# Designing a nanobody against a Vibrionaceae excisionase

The target is an excisionase from Vibrionaceae, or possibly one domain of it.

Target sequence: MELLTLPANKWVGSNIVTATFGLTEEALNNYRQKVWQQGKHYLKIGTSGEASLRKAKIVYNIAEINTWIESYPQQ

The binder is a 117-residue nanobody, numbered sequentially along its chain rather than by an antibody scheme.

Starting sequence: QVQLVESGGGLVQPGGSLRLSCAASRSFSSFLLMGWYRQAPGKERESVASHFSNGETNYADSVKGRFTISRDNAKNTVYLQMNSLKPEDTAVYYCTTLDKDTLERSWGQGTQVTVSS

Predicted starting complex, target first:
Amino acid sequence: MELLTLPANKWVGSNIVTATFGLTEEALNNYRQKVWQQGKHYLKIGTSGEASLRKAKIVYNIAEINTWIESYPQQ
Amino acid sequence: QVQLVESGGGLVQPGGSLRLSCAASRSFSSFLLMGWYRQAPGKERESVASHFSNGETNYADSVKGRFTISRDNAKNTVYLQMNSLKPEDTAVYYCTTLDKDTLERSWGQGTQVTVSS
């Protein structure tokens, strides 16, 4: 298998997003469920095994979040 | 809900400078972003400069190196310093915010910038 890796976007844990944006974990959960896309704004990273996806670490792409923030429509 | 008051627009010659201000009725801690868009006659509104709540900034390619966004948290005010102005910068400039809780985008009424000899 060959993956073409682009220059890595910065992917950070929820603690960095909450601290730097002034958000709660509940807010991040709501954004993931309602407006953000897995694979774009966040990823679920499992360690191994199927059970670990339910406990998977969630990481966020700040650049994609900022793009969404700029483009998110209102009225 | 949030009120945004822009100021600082006007008529300026090519190569000149202007500084726009936008005062918000609520603290910057309420927003994911404060920023500036512009709309020239007959064109679509476009993002010019953004100041995100995490401290990062972003600029349209057409203004990089000429425009600088900054903020004064004590005054709940964001600024756009516009240098080396060109006729193509002529537009109505709008301040905008995105609320952290409601995800409501708010707009100011706009301030006219005209770059003409």

The site on the target draws on two stretches, one around T20 to L23, joined by Y31 and V35, and another from I62 to Q74. It is mostly helical, with G22, L23 and Y72 to Q74 in loops, and it mixes hydrophobic side chains such as F21, W68 and I69 with polar N66 and acidic E70.

Nothing here is measured in a lab: the structures and the effect of every mutation are computed. Each step mutates the best design so far, called the reference, and is compared with it.

## Step 1: E56V

What happens when the binder's E56, an acidic residue in CDR2, becomes valine?

Result: Predicted affinity decreases, and the starting design remains the reference. E56 hydrogen-bonds to target N66, which a valine side chain cannot do. The variant has no reliable pose, so blaming the lost bond is an inference.

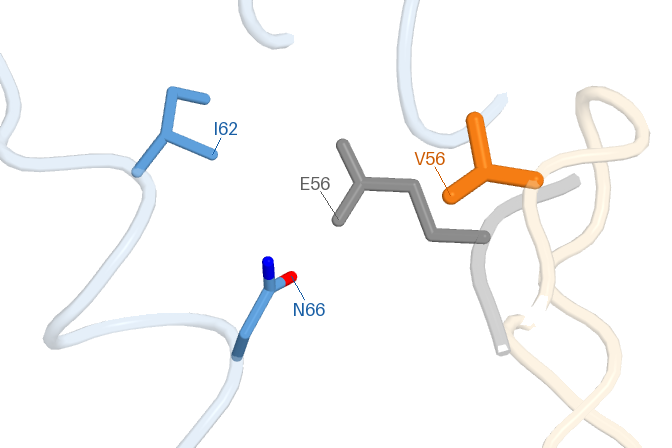
E56V near target I62 and N66, with the old side chain in gray, the new one in orange and the target's residues in blue. The close-ups each come from a single predicted structure, whose polar contacts are dashed; the text goes by what most predictions agree on, which may be fewer bonds.

## Step 2: S53D

How does the binder fare with aspartate in place of S53 in CDR2?

Result: S53D comes out far behind in the prediction and is dropped. The small, neutral serine rests against target F21. No dependable complex emerges for the variant, but a negative charge may be costly to bury beside that aromatic ring.

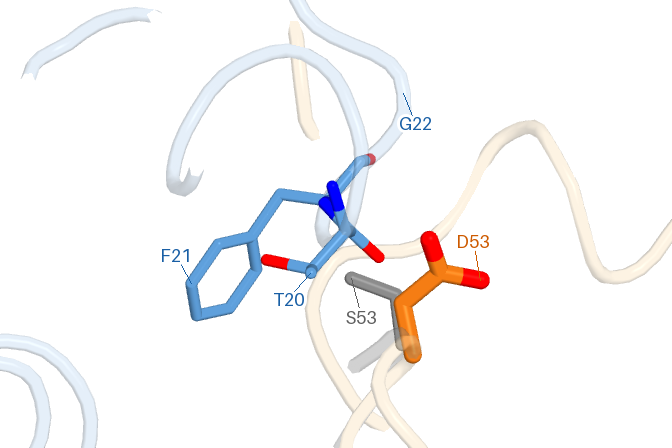
S53D laid onto the earlier design's pose, with target T20, F21 and G22.

## Step 3: N54F

What does an aromatic ring do at the neighboring CDR2 position, N54?

Result: The mutation is computed to be unfavorable, so the reference stands. N54 lies against target T20 and F21. Phenylalanine could in principle pair with F21, yet the variant's placement is uncertain, and nothing shows that it does.

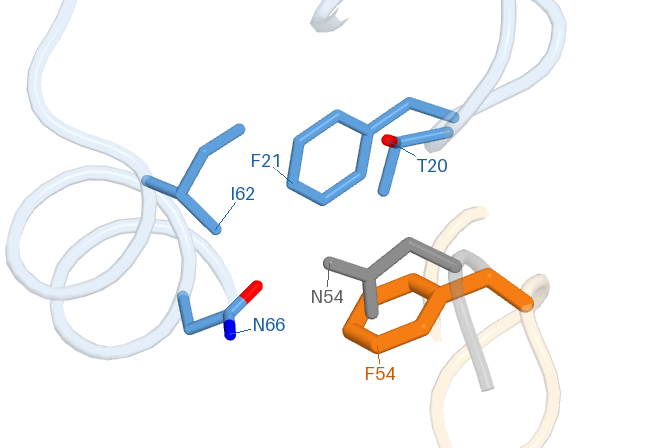
N54F with target T20, F21, I62 and N66.

## Step 4: L33W

What follows when L33 in CDR1 grows into tryptophan?

Result: L33W falls behind in the prediction and is set aside. The leucine sits against target I69 and E70. With no trustworthy pose to inspect, a reasonable guess is that the much larger indole ring has too little room there.

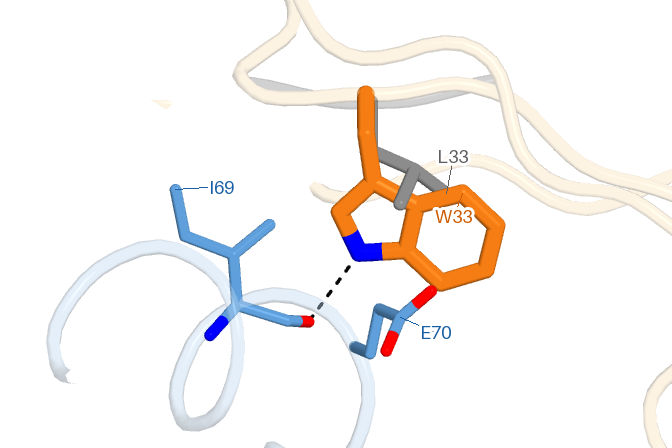
L33W with target I69 and E70.

## Step 5: N54V

How does valine, a compact hydrophobic residue, do at binder position 54?

Result: Predicted affinity drops, and N54 stays. The variant cannot be placed with confidence. Since both a small and a large hydrophobic residue lose here, size alone is an unlikely explanation. Asparagine's polarity or backbone preferences may suit the turn beside target T20 and F21.

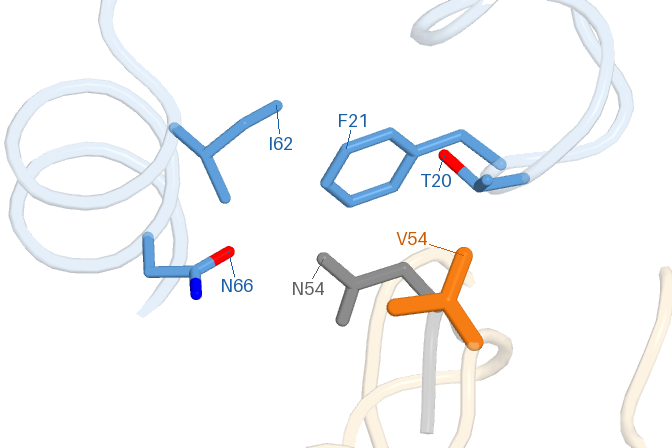
N54V laid onto the earlier design's pose, with target T20, F21, I62 and N66.

## Step 6: E56D

What if the binder's E56 keeps its charge but is shortened by one carbon?

Result: Predicted affinity increases greatly, and E56D becomes the reference. Aspartate hydrogen-bonds to target N66 just as glutamate does, so the contacts alone do not explain the gain. A shorter, less flexible side chain may hold the bond at lower cost, a reading that also fits the loss with valine.

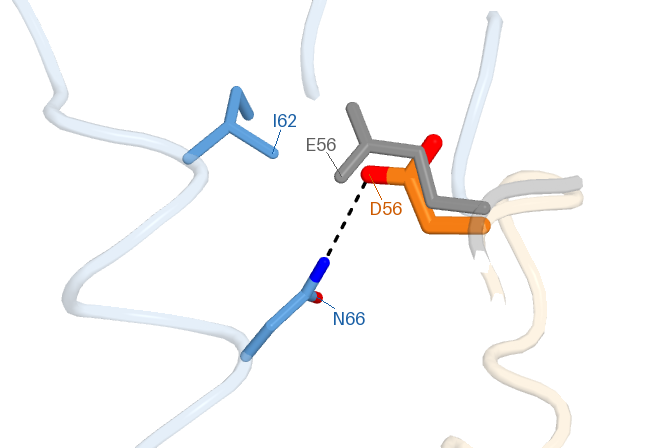
E56D with target I62 and N66.

## Step 7: K100L

What is the effect of leucine at K100 in CDR3?

Result: K100L is computed to be strongly unfavorable and is not kept. In the reference, the lysine hydrogen-bonds to the backbone of target F21 and G22 and leans on L23, while its own backbone bonds to target Y31. The variant yields no reliable pose. Leucine offers a hydrophobic surface but lacks the amino group that probably anchors this loop.

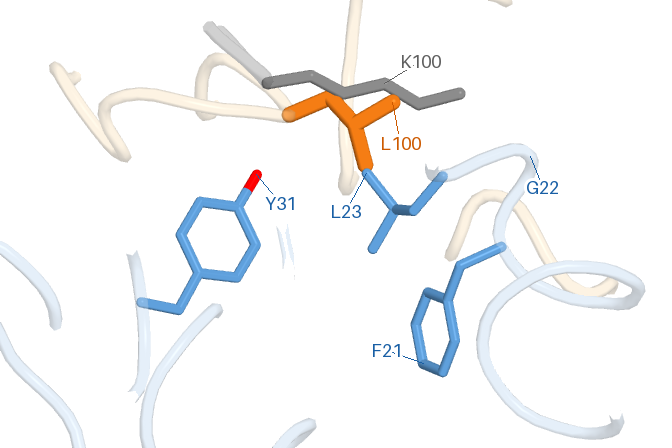
K100L laid onto the earlier design's pose, with target F21, G22, L23 and Y31.

## Step 8: S50H+N54F+K100W

How does the binder respond to rings at positions 50 and 54 in CDR2 and 100 in CDR3?

Result: The combination lands far behind in the prediction, leaving the reference unchanged. It replaces the serine that bonds to target E70, the asparagine beside T20 and F21, and the lysine that reaches the F21 and G22 backbone. The pose is uncertain. N54F is already unfavorable alone in step 3, but the share of each mutation cannot be separated here.

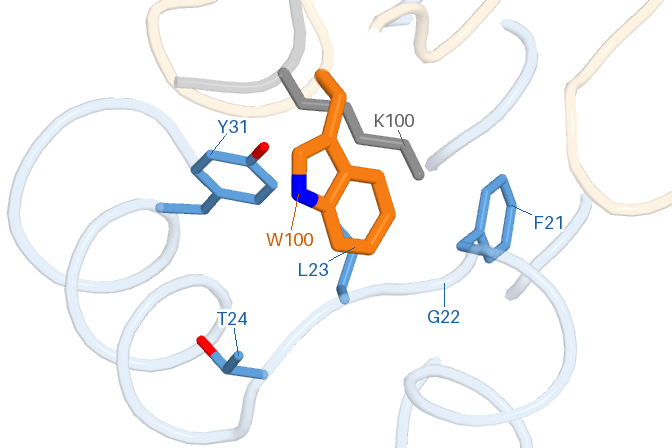
K100W laid onto the earlier design's pose, with target F21, G22, L23, T24 and Y31.

## Step 9: N54W+N58Y+R105W

What comes of aromatic residues at N54 and N58 in CDR2 and R105 in CDR3?

Result: Predicted affinity decreases sharply, and none of the mutations is carried forward. In the reference, N54 touches target T20 and F21, N58 bonds to E70, and R105 bonds to the backbone of I69, E70 and Y72. Arginine suits such a cluster of carbonyls at a helix end, and tryptophan could hardly reproduce that. Still, no single mutation can be blamed, and the variant has no dependable pose.

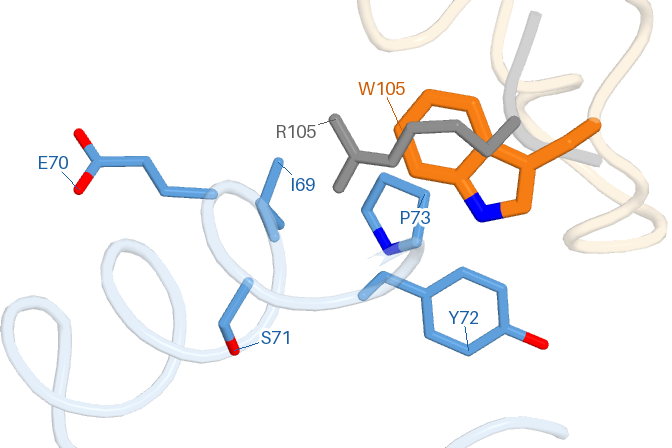
R105W with target I69, E70, S71, Y72 and P73.

## Step 10: S50K

What does a positively charged lysine do in place of S50 in CDR2?

Result: The prediction puts S50K far behind, so serine stays. S50 both touches and hydrogen-bonds to target E70. Lysine could in principle form a salt bridge, but no convincing complex appears. The likely difficulty is length: where serine already reaches the glutamate, lysine may not fit.

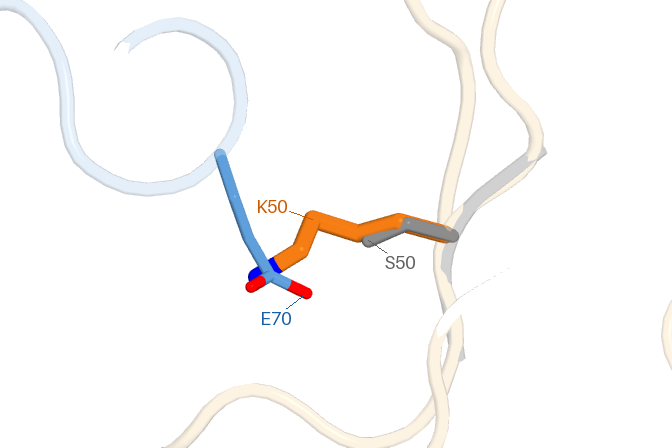
S50K laid onto the earlier design's pose, with target E70.

## Step 11: F28L+S30R+N58R

What happens when the CDR1 mutations F28L and S30R accompany N58R in CDR2?

Result: The set comes out ahead in the prediction and joins E56D in the new reference. Binder positions 28 and 30 have no consistent contact with the target before or after. N58 only hydrogen-bonds to target E70, whereas R58 forms a salt bridge with it, lies along N66 and T67, and bonds to T67 and the backbone of A63. A long, basic side chain seems well suited to this helix face, although N58R is not tested alone and the CDR1 mutations may contribute.

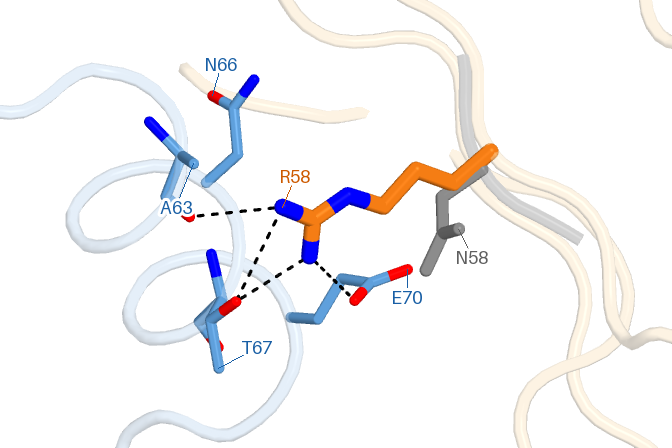
N58R with target A63, N66, T67 and E70.

## Step 12: L33I+D56N+R58N

How does the binder fare with isoleucine at 33 in CDR1 and asparagines at 56 and 58 in CDR2?

Result: This set is computed to be highly unfavorable, and the reference holds. The pose shifts. Binder I33 touches target I69 but no longer E70, N56 bonds to E70 instead of N66, and N58 keeps none of the arginine's contacts. Binder N54 picks up a bond to N66, but Y37 and S50 lose their bonds to E70, and L32 leaves target L23. The network around E70 appears to unravel, though the cause cannot be pinned on one mutation.

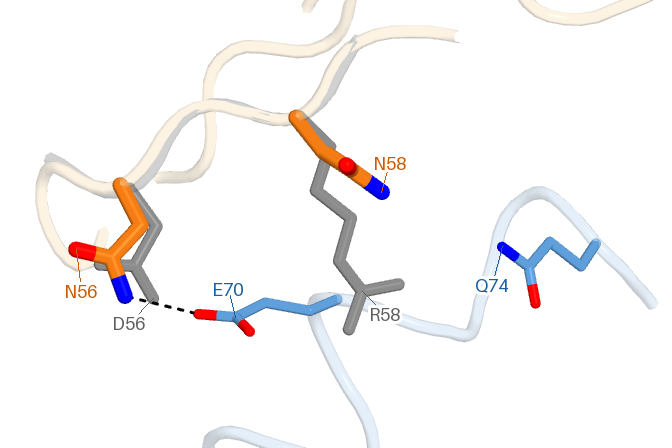
R58N and D56N, with the old binder laid onto the new pose and target E70 and Q74 drawn.

## Step 13: K100I

What does isoleucine do at the binder's CDR3 position 100?

Result: Predicted affinity falls steeply, and lysine is retained. I100 still rests on target L23 and keeps its backbone bond to Y31, but the bonds to the F21 and G22 backbone disappear. Binder L32 also loses touch with target W68, and binder L103 with V35. Together with K100L, this suggests that hydrophobic contact cannot replace lysine's amino group.

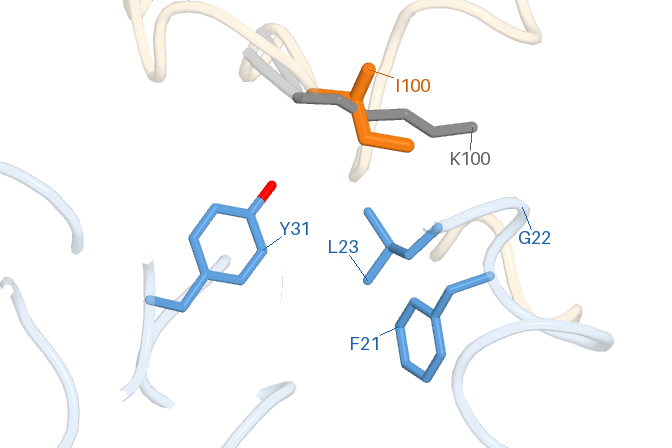
K100I with target F21, G22, L23 and Y31.

## Step 14: L33G

What if the side chain of L33 in CDR1 is removed altogether?

Result: L33G is computed to be favorable and becomes the reference. Glycine only grazes target I69, where leucine lies against I69 and E70. Elsewhere, binder L32 gains contact with target Y31, S47 with E70, and L98 with W68. In exchange, S50 keeps its bond to E70 but no longer presses against it, S53 loses a bond to the F21 backbone, and L103 leaves Y72. Removing bulk may let the neighbors settle better, which would fit the loss with tryptophan.

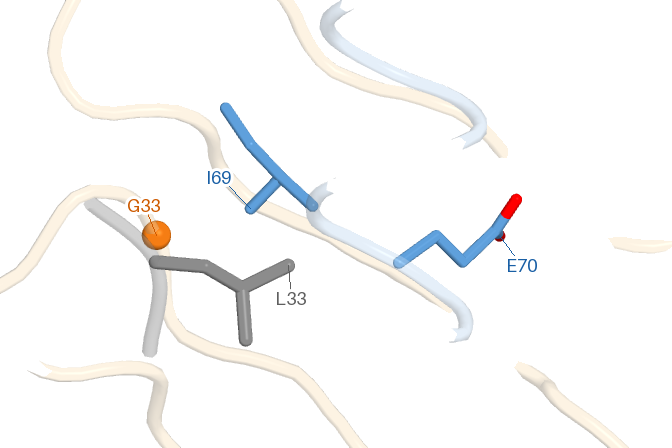
L33G with target I69 and E70.

## Step 15: L98Y

How does tyrosine do in place of L98 in CDR3?

Result: L98Y trails far behind in the prediction and is discarded. The leucine nestles against target W68, I69 and Y72. The variant's pose is unreliable, but a longer, rigid ring with a polar tip plausibly fits this hydrophobic patch poorly.

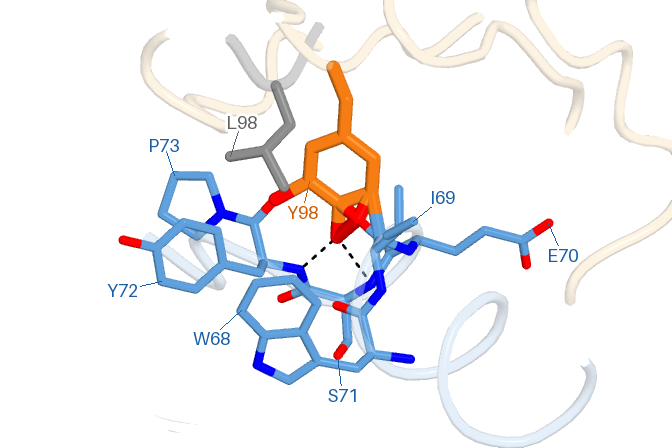
L98Y with target W68, I69, E70, S71, Y72 and P73.

## Step 16: G33R

What follows when the binder's G33 in CDR1 becomes arginine?

Result: Predicted affinity decreases greatly, and glycine stays. G33 hardly meets target I69, and arginine puts bulk and charge into that space. Although target E70 is nearby, no credible pose emerges to show a salt bridge. Crowding would explain both this loss and the one with tryptophan.

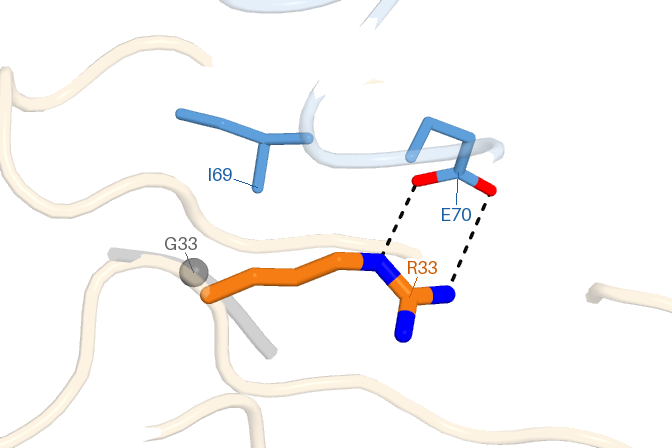
G33R with target I69 and E70.

## The final design

The best design is the reference from step 14, carrying F28L+S30R+L33G+E56D+N58R. It comes out far ahead of the start in the prediction, with a confidently modelled interface.

Final sequence: QVQLVESGGGLVQPGGSLRLSCAASRSLSRFLGMGWYRQAPGKERESVASHFSNGDTRYADSVKGRFTISRDNAKNTVYLQMNSLKPEDTAVYYCTTLDKDTLERSWGQGTQVTVSS

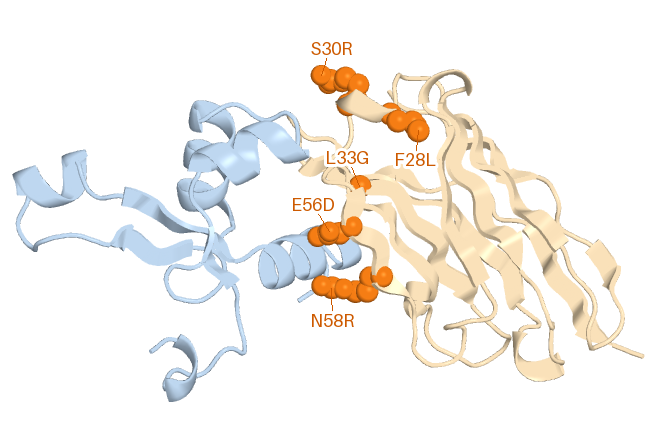
The whole final complex, with the target in pale blue, the binder in pale orange and the side chains that differ from the start as orange spheres.

## What this target wants from a binder

The predictions favor a polar network around target E70. Binder S47 and S50 hydrogen-bond to it, Y37 bonds to its backbone, and R58 supplies a salt bridge while following the helix to T67 and A63. Target N66 is best served, among the residues tried, by a short acid at binder position 56.

They also favor basic side chains that reach the target's backbone: K100 at F21 and G22, and R105 at I69, E70 and Y72. The evidence is firmer for K100, since R105 is only changed in combination.

Hydrophobic contact comes from binder L32, L98 and L103, which together cover target L23, Y31, V35, W68, I69 and Y72, and from F52 against N66, I69 and E70. Near target T20 and F21, the modest polar residues S53 and N54 do better than the replacements tried, and binder position 33 does best as glycine.

The predictions argue against bulk at binder position 33, lysine at 50, aspartate at 53, tyrosine at 98, and hydrophobic replacements at 54, 56 or 100. Every variant that introduces an aromatic ring comes out behind, even though the site is rich in aromatic residues.